Shaping a minibinder for a Fusobacterium DUF4258 protein

The surface this binder covers combines an exposed strand edge, a helix with a partly nonpolar face, and a positively charged patch. It belongs to a DUF4258 domain-containing protein from Fusobacterium, and the binder is an 83-residue miniprotein. All structures here are computed, and effects on binding are judged from those models rather than measured.

Target sequence: MYVGDEHPELKINWAATNNKRGSHALERLTERNISKLDVEYYVENGKVLKQSGRNYAFVTEKGMAVLSDDGVLITSYSSEYYDETMKEAVRRLFGK

Starting binder: MELFRYALPLLSGEPSEEEIEEYFREVRRRLEELARRDPRYRERLREAEEAEELARRGYMVLFTNDPDMGLTPIYFAEPLASQ

Backbone model:
């Protein structure tokens, strides 16, 4: 049970992400103009939220990334893609 | 397209038990509809039960439209950091 216990010590695994069969995560980064450095910024500086499955969301004011519990990148997008729910979450997380 | 309404700032305050039940009844309704077409949402129905329990304990629980994952829960993993 992870919710409310501790901050996970996850690091992105680019090799595992690249080798993930059926994944389009890296292709989508290109489509969204998100660099690997941007993703690393989100993971290093983001507030940690739990998401579906064994996934963790790393949320910043500039964008977010979702990693599996083994460090595979599931999704990442900049704040321009945030819906109203994500905007509300960011406001609460960062005091706005 | 019928998006899940985020109109539940209720989950950001101290919602009553009835407000929590109504919110999650609508979440489950939407997830059941989606699950008829996409089996990924069956797992999310199970996750919604966990999320409802967390909401009863006072955690912020939100459902968002993720561009890759669709309608999915998002909630605090570290209550100390969120307090």
């Amino acid at each position: 049970m992870y919710v409310g216990d501790e901050h996970p010590e996850l690091k992105i695994n680019w090799a595992a992400t690249n080798n993930k069969r059926g994944s389009h995560a890296l292709e989508r980064l290109t489509e969204r103009n998100i660099s690997k450095l941007d993703v690393e910024y989100y993971v290093e500086n983001g507030k940690v939220l739990k998401q579906s499955g064994r996934n963790y969301a790393f949320v910043t004011e500039k964008g977010m990334a979702v990693l599996s519990d083994d460090g595979v990148l599931i999704t990442s997008y900049s704040s321009e893609y945030y819906d109203e729910t994500m905007k509300e979450a960011v406001r609460r997380l960062f005091g706005k | 397209m019928e998006l899940f309404r985020y109109a539940l700032p209720l989950l950001s305050g101290e919602p009553s038990e009835e407000e929590i039940e109504e919110y999650f009844r609508e979440v489950r309704r939407r997830l059941e509809e989606l699950a008829r077409r996409d089996p990924r949402y069956r797992e999310r129905l199970r996750e919604a039960e966990e999320a409802e329990e967390l909401a009863r304990r006072g955690y912020m629980v939100l459902f968002t439209n993720d561009p890759d994952m669709g309608l999915t829960p998002i909630y605090f993993a570290e209550p100390l950091a969120s307090q």

Each step makes substitutions in the baseline, the best binder so far.

Step 1. What does Arg44Lys + Met60His + Asp68Glu + Phe76Tyr do? Binder Asp68 forms salt bridges with target Arg28 and Arg32. Arg44 grazes target Ser52, Met60 rests on target Ala89, and Phe76 on target Leu49 and Leu93.

Result: The predicted effect is negative, with no reliable pose. Added polarity against nonpolar residues may hurt, as may the longer acid.

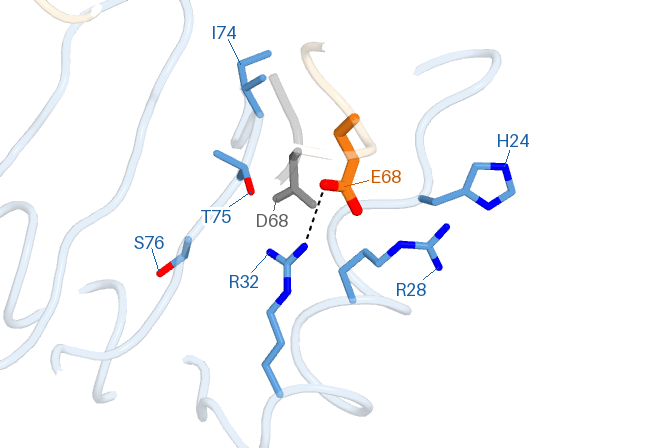
Asp68Glu near target Arg28, Arg32 and Thr75, with the old side chain gray, the new one orange and target residues blue. The close-ups each come from a single predicted structure, whose polar contacts are dashed; the text follows the consensus of the predictions, so the two can differ.

Step 2. How about Tyr6Phe + Asp68Asn + Phe76Asn + Pro79Arg? Asp68 and Phe76 hold the target's arginines and leucines respectively, Tyr6 brushes target Thr85, and Pro79 has no consistent partner.

Result: The binder cannot be placed confidently, and the predicted effect is negative. Losing both a charge and an aromatic ring is a plausible cause.

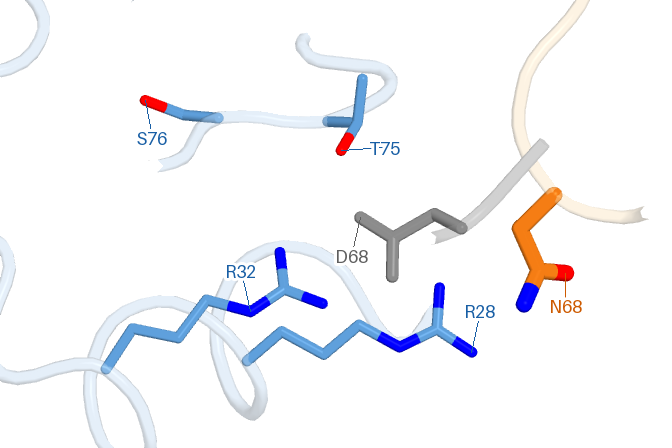
Asp68Asn overlaid on the baseline pose, near target Arg28 and Arg32.

Step 3. What follows from Ser12Phe + Glu47Asp + Met69Ile + Glu78Leu? Glu47 hydrogen-bonds to target Ser52 and the Gly53 backbone, and Met69 lies against target Gln51 and Ile74. Ser12 skims target Arg92, while Glu78 lacks a regular contact.

Result: A negative predicted effect, without a dependable pose. The shorter aspartate might miss its partners, though nothing isolates it.

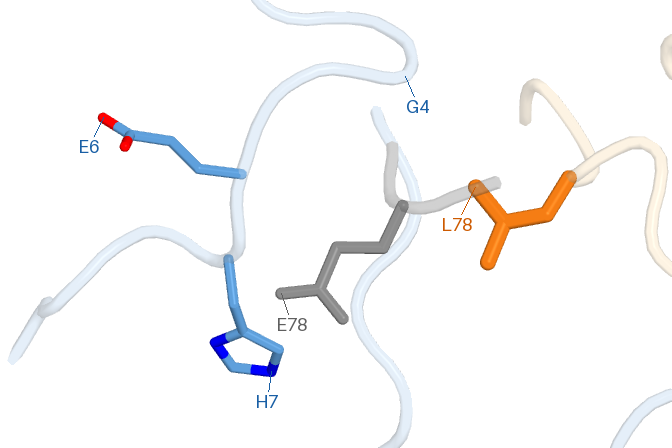
Glu78Leu overlaid on the baseline pose, near target Gly4, Glu6 and His7.

Step 4. Does Leu54Lys matter? Leu54, in the binder's third helix, only just reaches target Val3.

Result: The predicted effect is negative and the pose uncertain, which so faint a contact does not explain. The starting design remains the baseline.

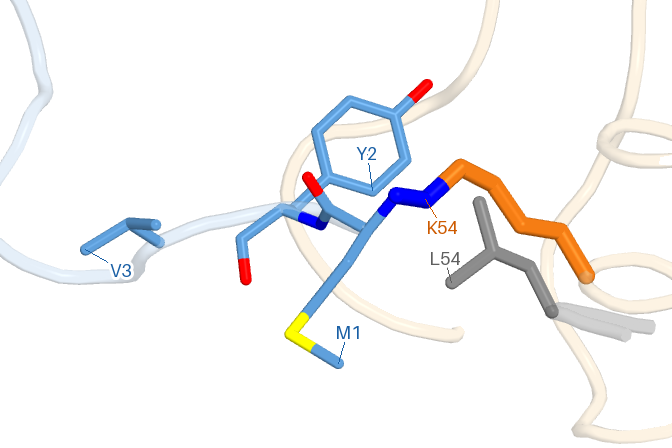
Leu54Lys near target Met1, Tyr2 and Val3.

Step 5. What about Glu47Ser? This shortens the third-helix side chain that bonds to target Ser52 and Gly53.

Result: The predicted effect is positive, and Ser47 joins the baseline. It hardly reaches target Ser52, but binder Leu8 gains a backbone hydrogen bond to target Thr85, and Leu10 settles against target Thr85 and Glu88. These first-helix gains may outweigh the lost bonds and binder Thr64's lost packing.

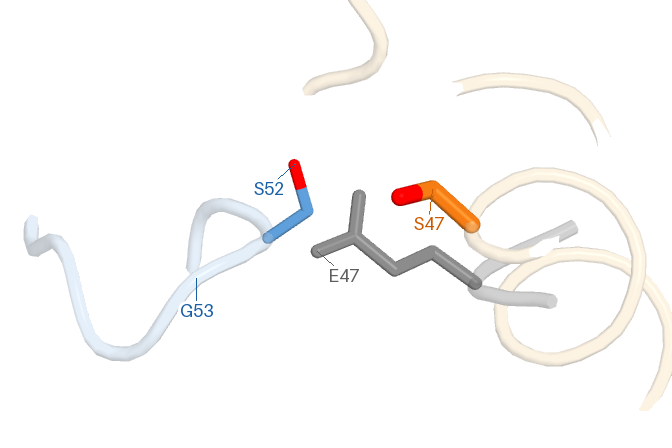
Glu47Ser beside target Ser52 and Gly53.

Step 6. How does Leu10Ser + Thr64Met + Tyr75Leu + Ala77Met fare? Leu10 lies along the target helix from Thr85 to Arg92, and Thr64 hydrogen-bonds to target Asp83. Tyr75 covers target Lys50 through Ser52, and Ala77 meets target Tyr2 and Val3.

Result: The predicted effect is strongly negative. The pose shifts, with Met64 on target Tyr77 and Met77 on target Val3. Leu75 keeps only the backbone bond to target Lys50, and Ser10 loses the helix, so reduced packing is a likely cost.

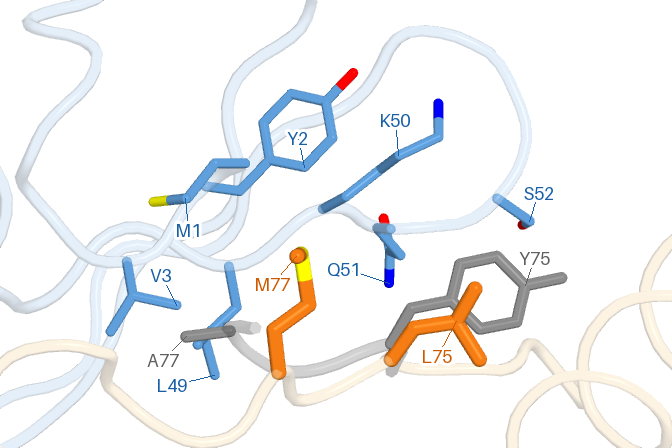
Tyr75Leu + Ala77Met near target Tyr2, Val3 and Lys50.

Step 7. What does Ser12Gly change? In this baseline, first-helix Ser12 touches target Tyr2 and hydrogen-bonds to target Arg92.

Result: No convincing pose emerges, and the predicted effect is strongly negative. Glycine removes the hydroxyl and may also loosen the helix.

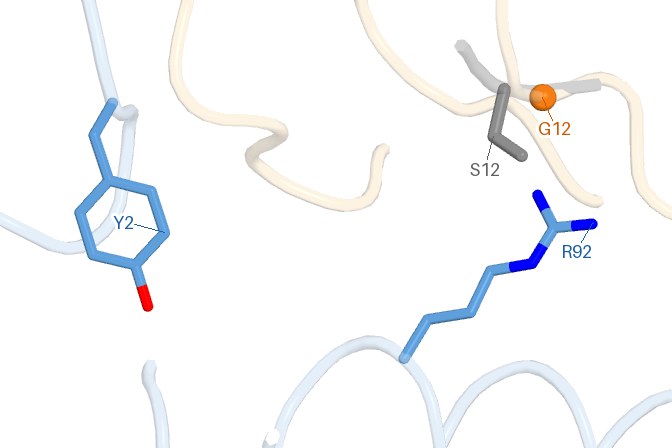
Ser12Gly beside target Tyr2 and Arg92.

Step 8. And Leu62Val? Leu62, on the binder's first strand, sits against target Thr85, Met86 and Ala89.

Result: Here the predicted effect is negative. Valine retains only target Ala89, probably being too short to span the patch.

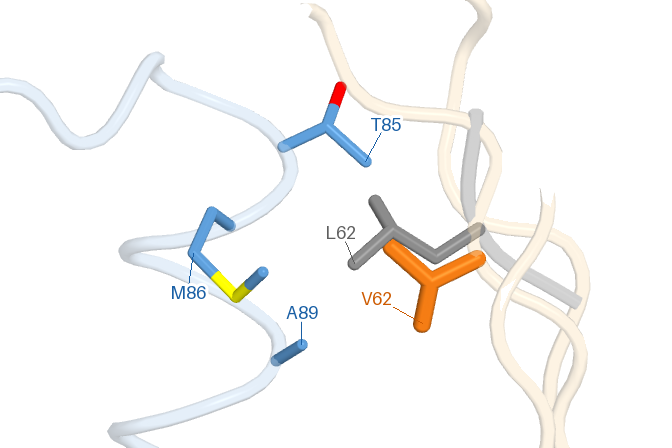
Leu62Val against target Thr85, Met86 and Ala89.

Step 9. What comes of Gly58Tyr + Asp68Trp + Pro73Tyr + Tyr75Glu? Asp68 pairs with the target arginines and Tyr75 lines the target strand. Gly58 grazes target Tyr2, as Pro73 does target Gln51 and Ser52.

Result: A strongly negative predicted effect, with the placement unresolved. Tryptophan cannot replace the salt bridges, and the extra rings may crowd the interface.

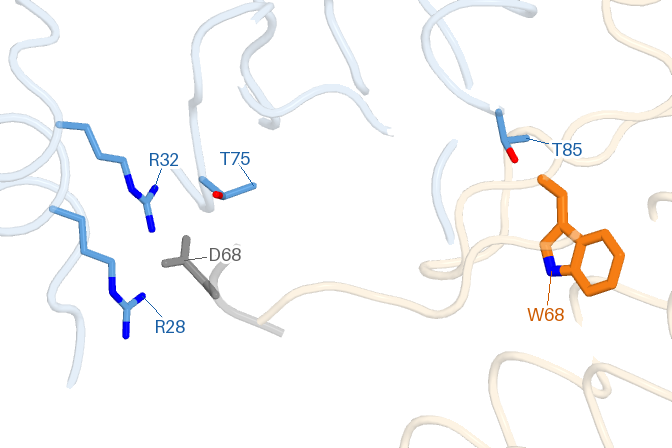
Asp68Trp overlaid on the baseline pose, near target Arg28, Arg32 and Thr75.

Step 10. What happens with Phe4Trp + Leu8Ile + Leu62Met + Phe63Arg? Phe4 contacts target Asp83. The others meet target Thr85: Leu8 through a backbone bond, Leu62 by packing, Phe63 only lightly.

Result: The predicted effect is strongly negative, leaving no trustworthy pose. Together, these shapes may disturb the fit against the target helix.

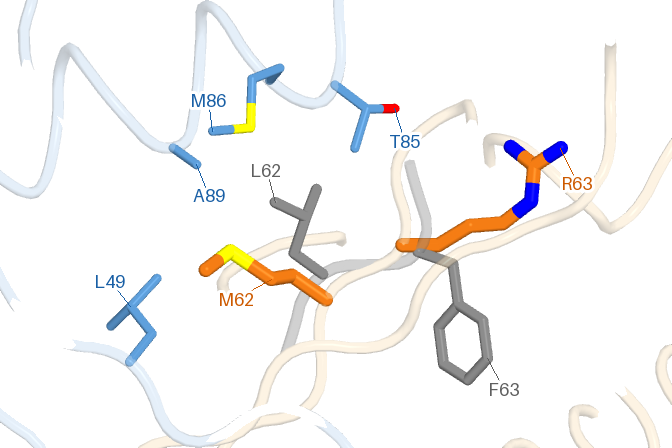
Leu62Met + Phe63Arg near target Leu49, Thr85, Met86 and Ala89.

Step 11. Does Met69Leu make a difference? Binder loop residue Met69 has no persistent target contact in this baseline.

Result: Although the substitution is conservative, its predicted effect is strongly negative and the pose doubtful. The contacts offer no explanation.

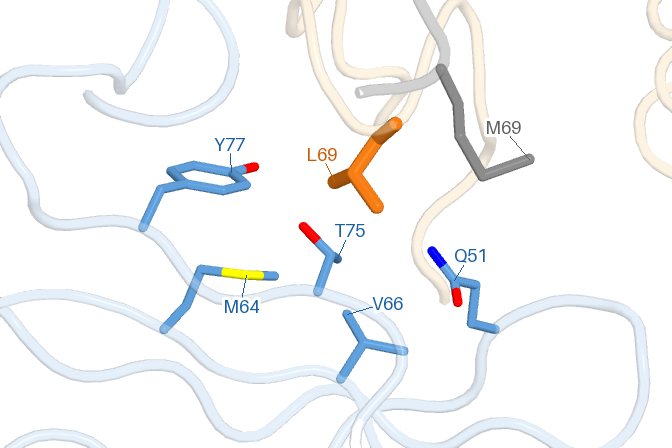
Met69Leu overlaid on the baseline pose, near target Gln51, Thr75 and Tyr77.

Step 12. Where does Pro9Arg + Thr64Val + Tyr75Gln + Ala77Leu lead? Pro9 brushes target Thr85, and Thr64 bonds to target Asp83. Tyr75 lines the target strand, and Ala77 touches target Tyr2 and Val3.

Result: The predicted effect is positive, and all four enter the baseline. In a shifted pose, Val64 meets target Thr85 and Met86, and Leu77 covers target Val48, Leu49 and Lys50. Gln75 keeps the backbone bond, while Arg9 has no fixed partner. The first helix trades its step 5 gains for contacts through binder Phe4, Leu8 and Leu11. Better nonpolar packing may be responsible, but no single substitution can take the credit.

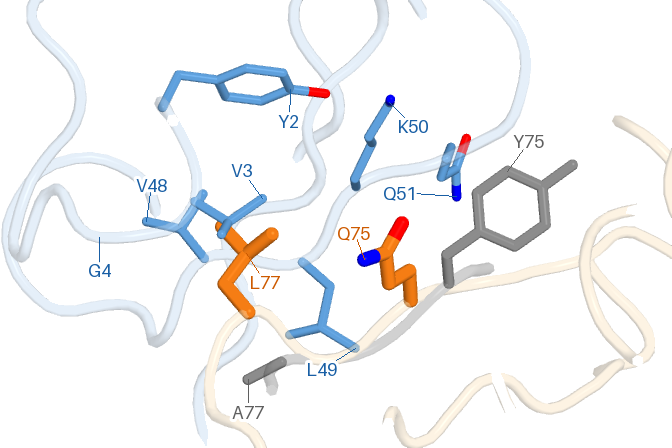
Ala77Leu + Tyr75Gln near target Val48, Leu49 and Lys50.

Step 13. What about Pro73Gln? Pro73, on the binder's second strand, lightly contacts target Lys50 through Ser52.

Result: Its predicted effect is negative. Gln73 makes only glancing contacts, and binder Ile74 loses target Met86. Proline's rigidity may help position this strand.

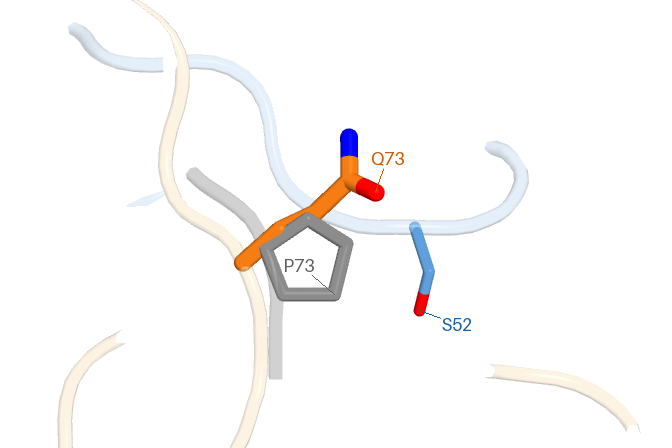
Pro73Gln beside target Ser52.

Step 14. How does Phe4Ile + Leu11Tyr + Asp66Trp + Ile74Trp do? Phe4 and Leu11 lie along the target helix, Asp66 hydrogen-bonds to target Tyr77, and binder Ile74 rests on target Leu49 and Met86.

Result: The predicted effect is strongly negative, with no secure placement. Three larger aromatic side chains may overfill the interface.

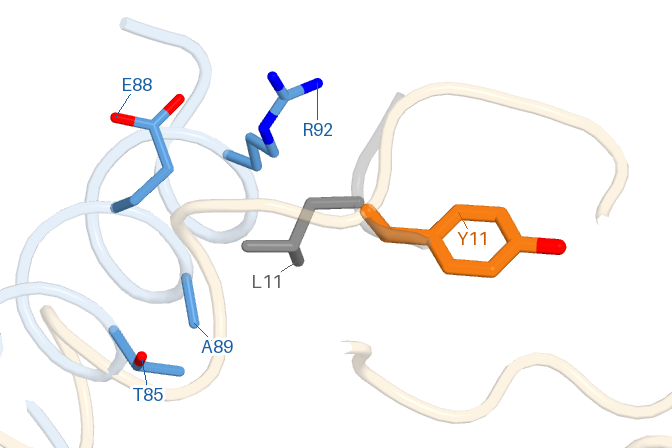
Leu11Tyr overlaid on the baseline pose, near target Glu88, Ala89 and Arg92.

Step 15. What does Gln75Ile do? Gln75 holds target Lys50 through a backbone-to-backbone hydrogen bond.

Result: The predicted effect comes out negative. Ile75 keeps the bond and adds packing against target Lys50, but binder Leu11 and Ile74 lose packing with target Arg92 and Met86 respectively. The local gain seems to cost more elsewhere.

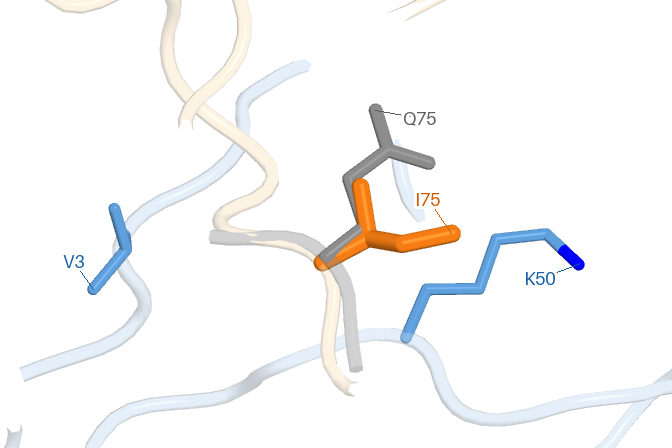
Gln75Ile near target Val3 and Lys50.

Step 16. What happens with Ser47Glu? This reverses step 5, at a serine that now has no stable target contact.

Result: The predicted effect is positive, and Glu47 is carried forward. The pose shifts and the bonds to target Ser52 and Gly53 return, although binder Ile74 loses target Met86. Since each direction has been favored once, the preference probably depends on the step 12 substitutions and the pose they bring.

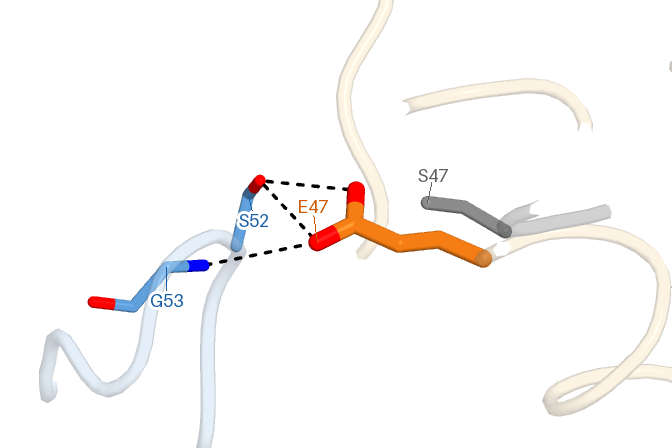
Ser47Glu beside target Ser52 and Gly53.

Step 17. How about Phe4Leu + Leu11Met + Pro67His + Ile74Leu? Phe4 contacts target Glu84 and Thr85, and Leu11 target Glu88 and Arg92. Pro67 nestles against target Tyr77 and Tyr81, and binder Ile74 against target Leu49.

Result: A strongly negative predicted effect, with no reliable pose. Reshaping several packing contacts while freeing a proline-constrained loop may spoil the fit.

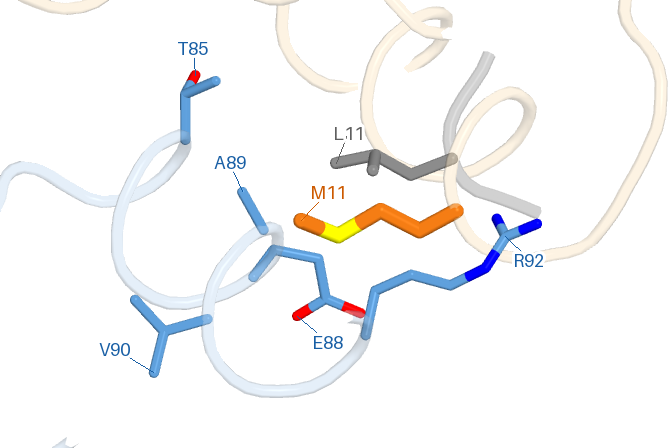
Leu11Met overlaid on the baseline pose, near target Glu88, Ala89 and Arg92.

The best design is the one from step 16, whose predicted binding is far better than the start's. Its net change is Pro9Arg + Thr64Val + Tyr75Gln + Ala77Leu, and its interface is modelled with confidence.

Final binder: MELFRYALRLLSGEPSEEEIEEYFREVRRRLEELARRDPRYRERLREAEEAEELARRGYMVLFVNDPDMGLTPIQFLEPLASQ

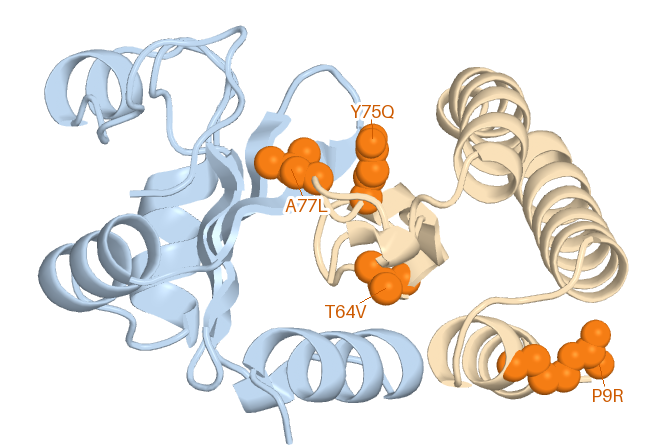
The final complex, target pale blue and binder pale orange, with side chains that differ from the start as orange spheres.

The predictions favor nonpolar cover for the target helix, supplied by binder Phe4, Leu8, Leu11, Leu62 and Val64. Along the target strand, they favor backbone pairing from binder Gln75 to target Lys50, flanked by rigid Pro73 and hydrophobic Ile74, Phe76 and Leu77 on the binder. Polar anchors complete the fit: Asp68 at target Arg28 and Arg32, Asn65 at target Asp83, Asp66 at target Tyr77 and, in this pose, Glu47 at target Ser52.

Single substitutions argue against shortening binder Leu62, and against Lys54, Gly12, Leu69, Gln73 or Ile75 in the binder. More tentatively, the combined ones argue against removing the charge at 68, making 76 polar, or crowding the interface with large aromatic rings.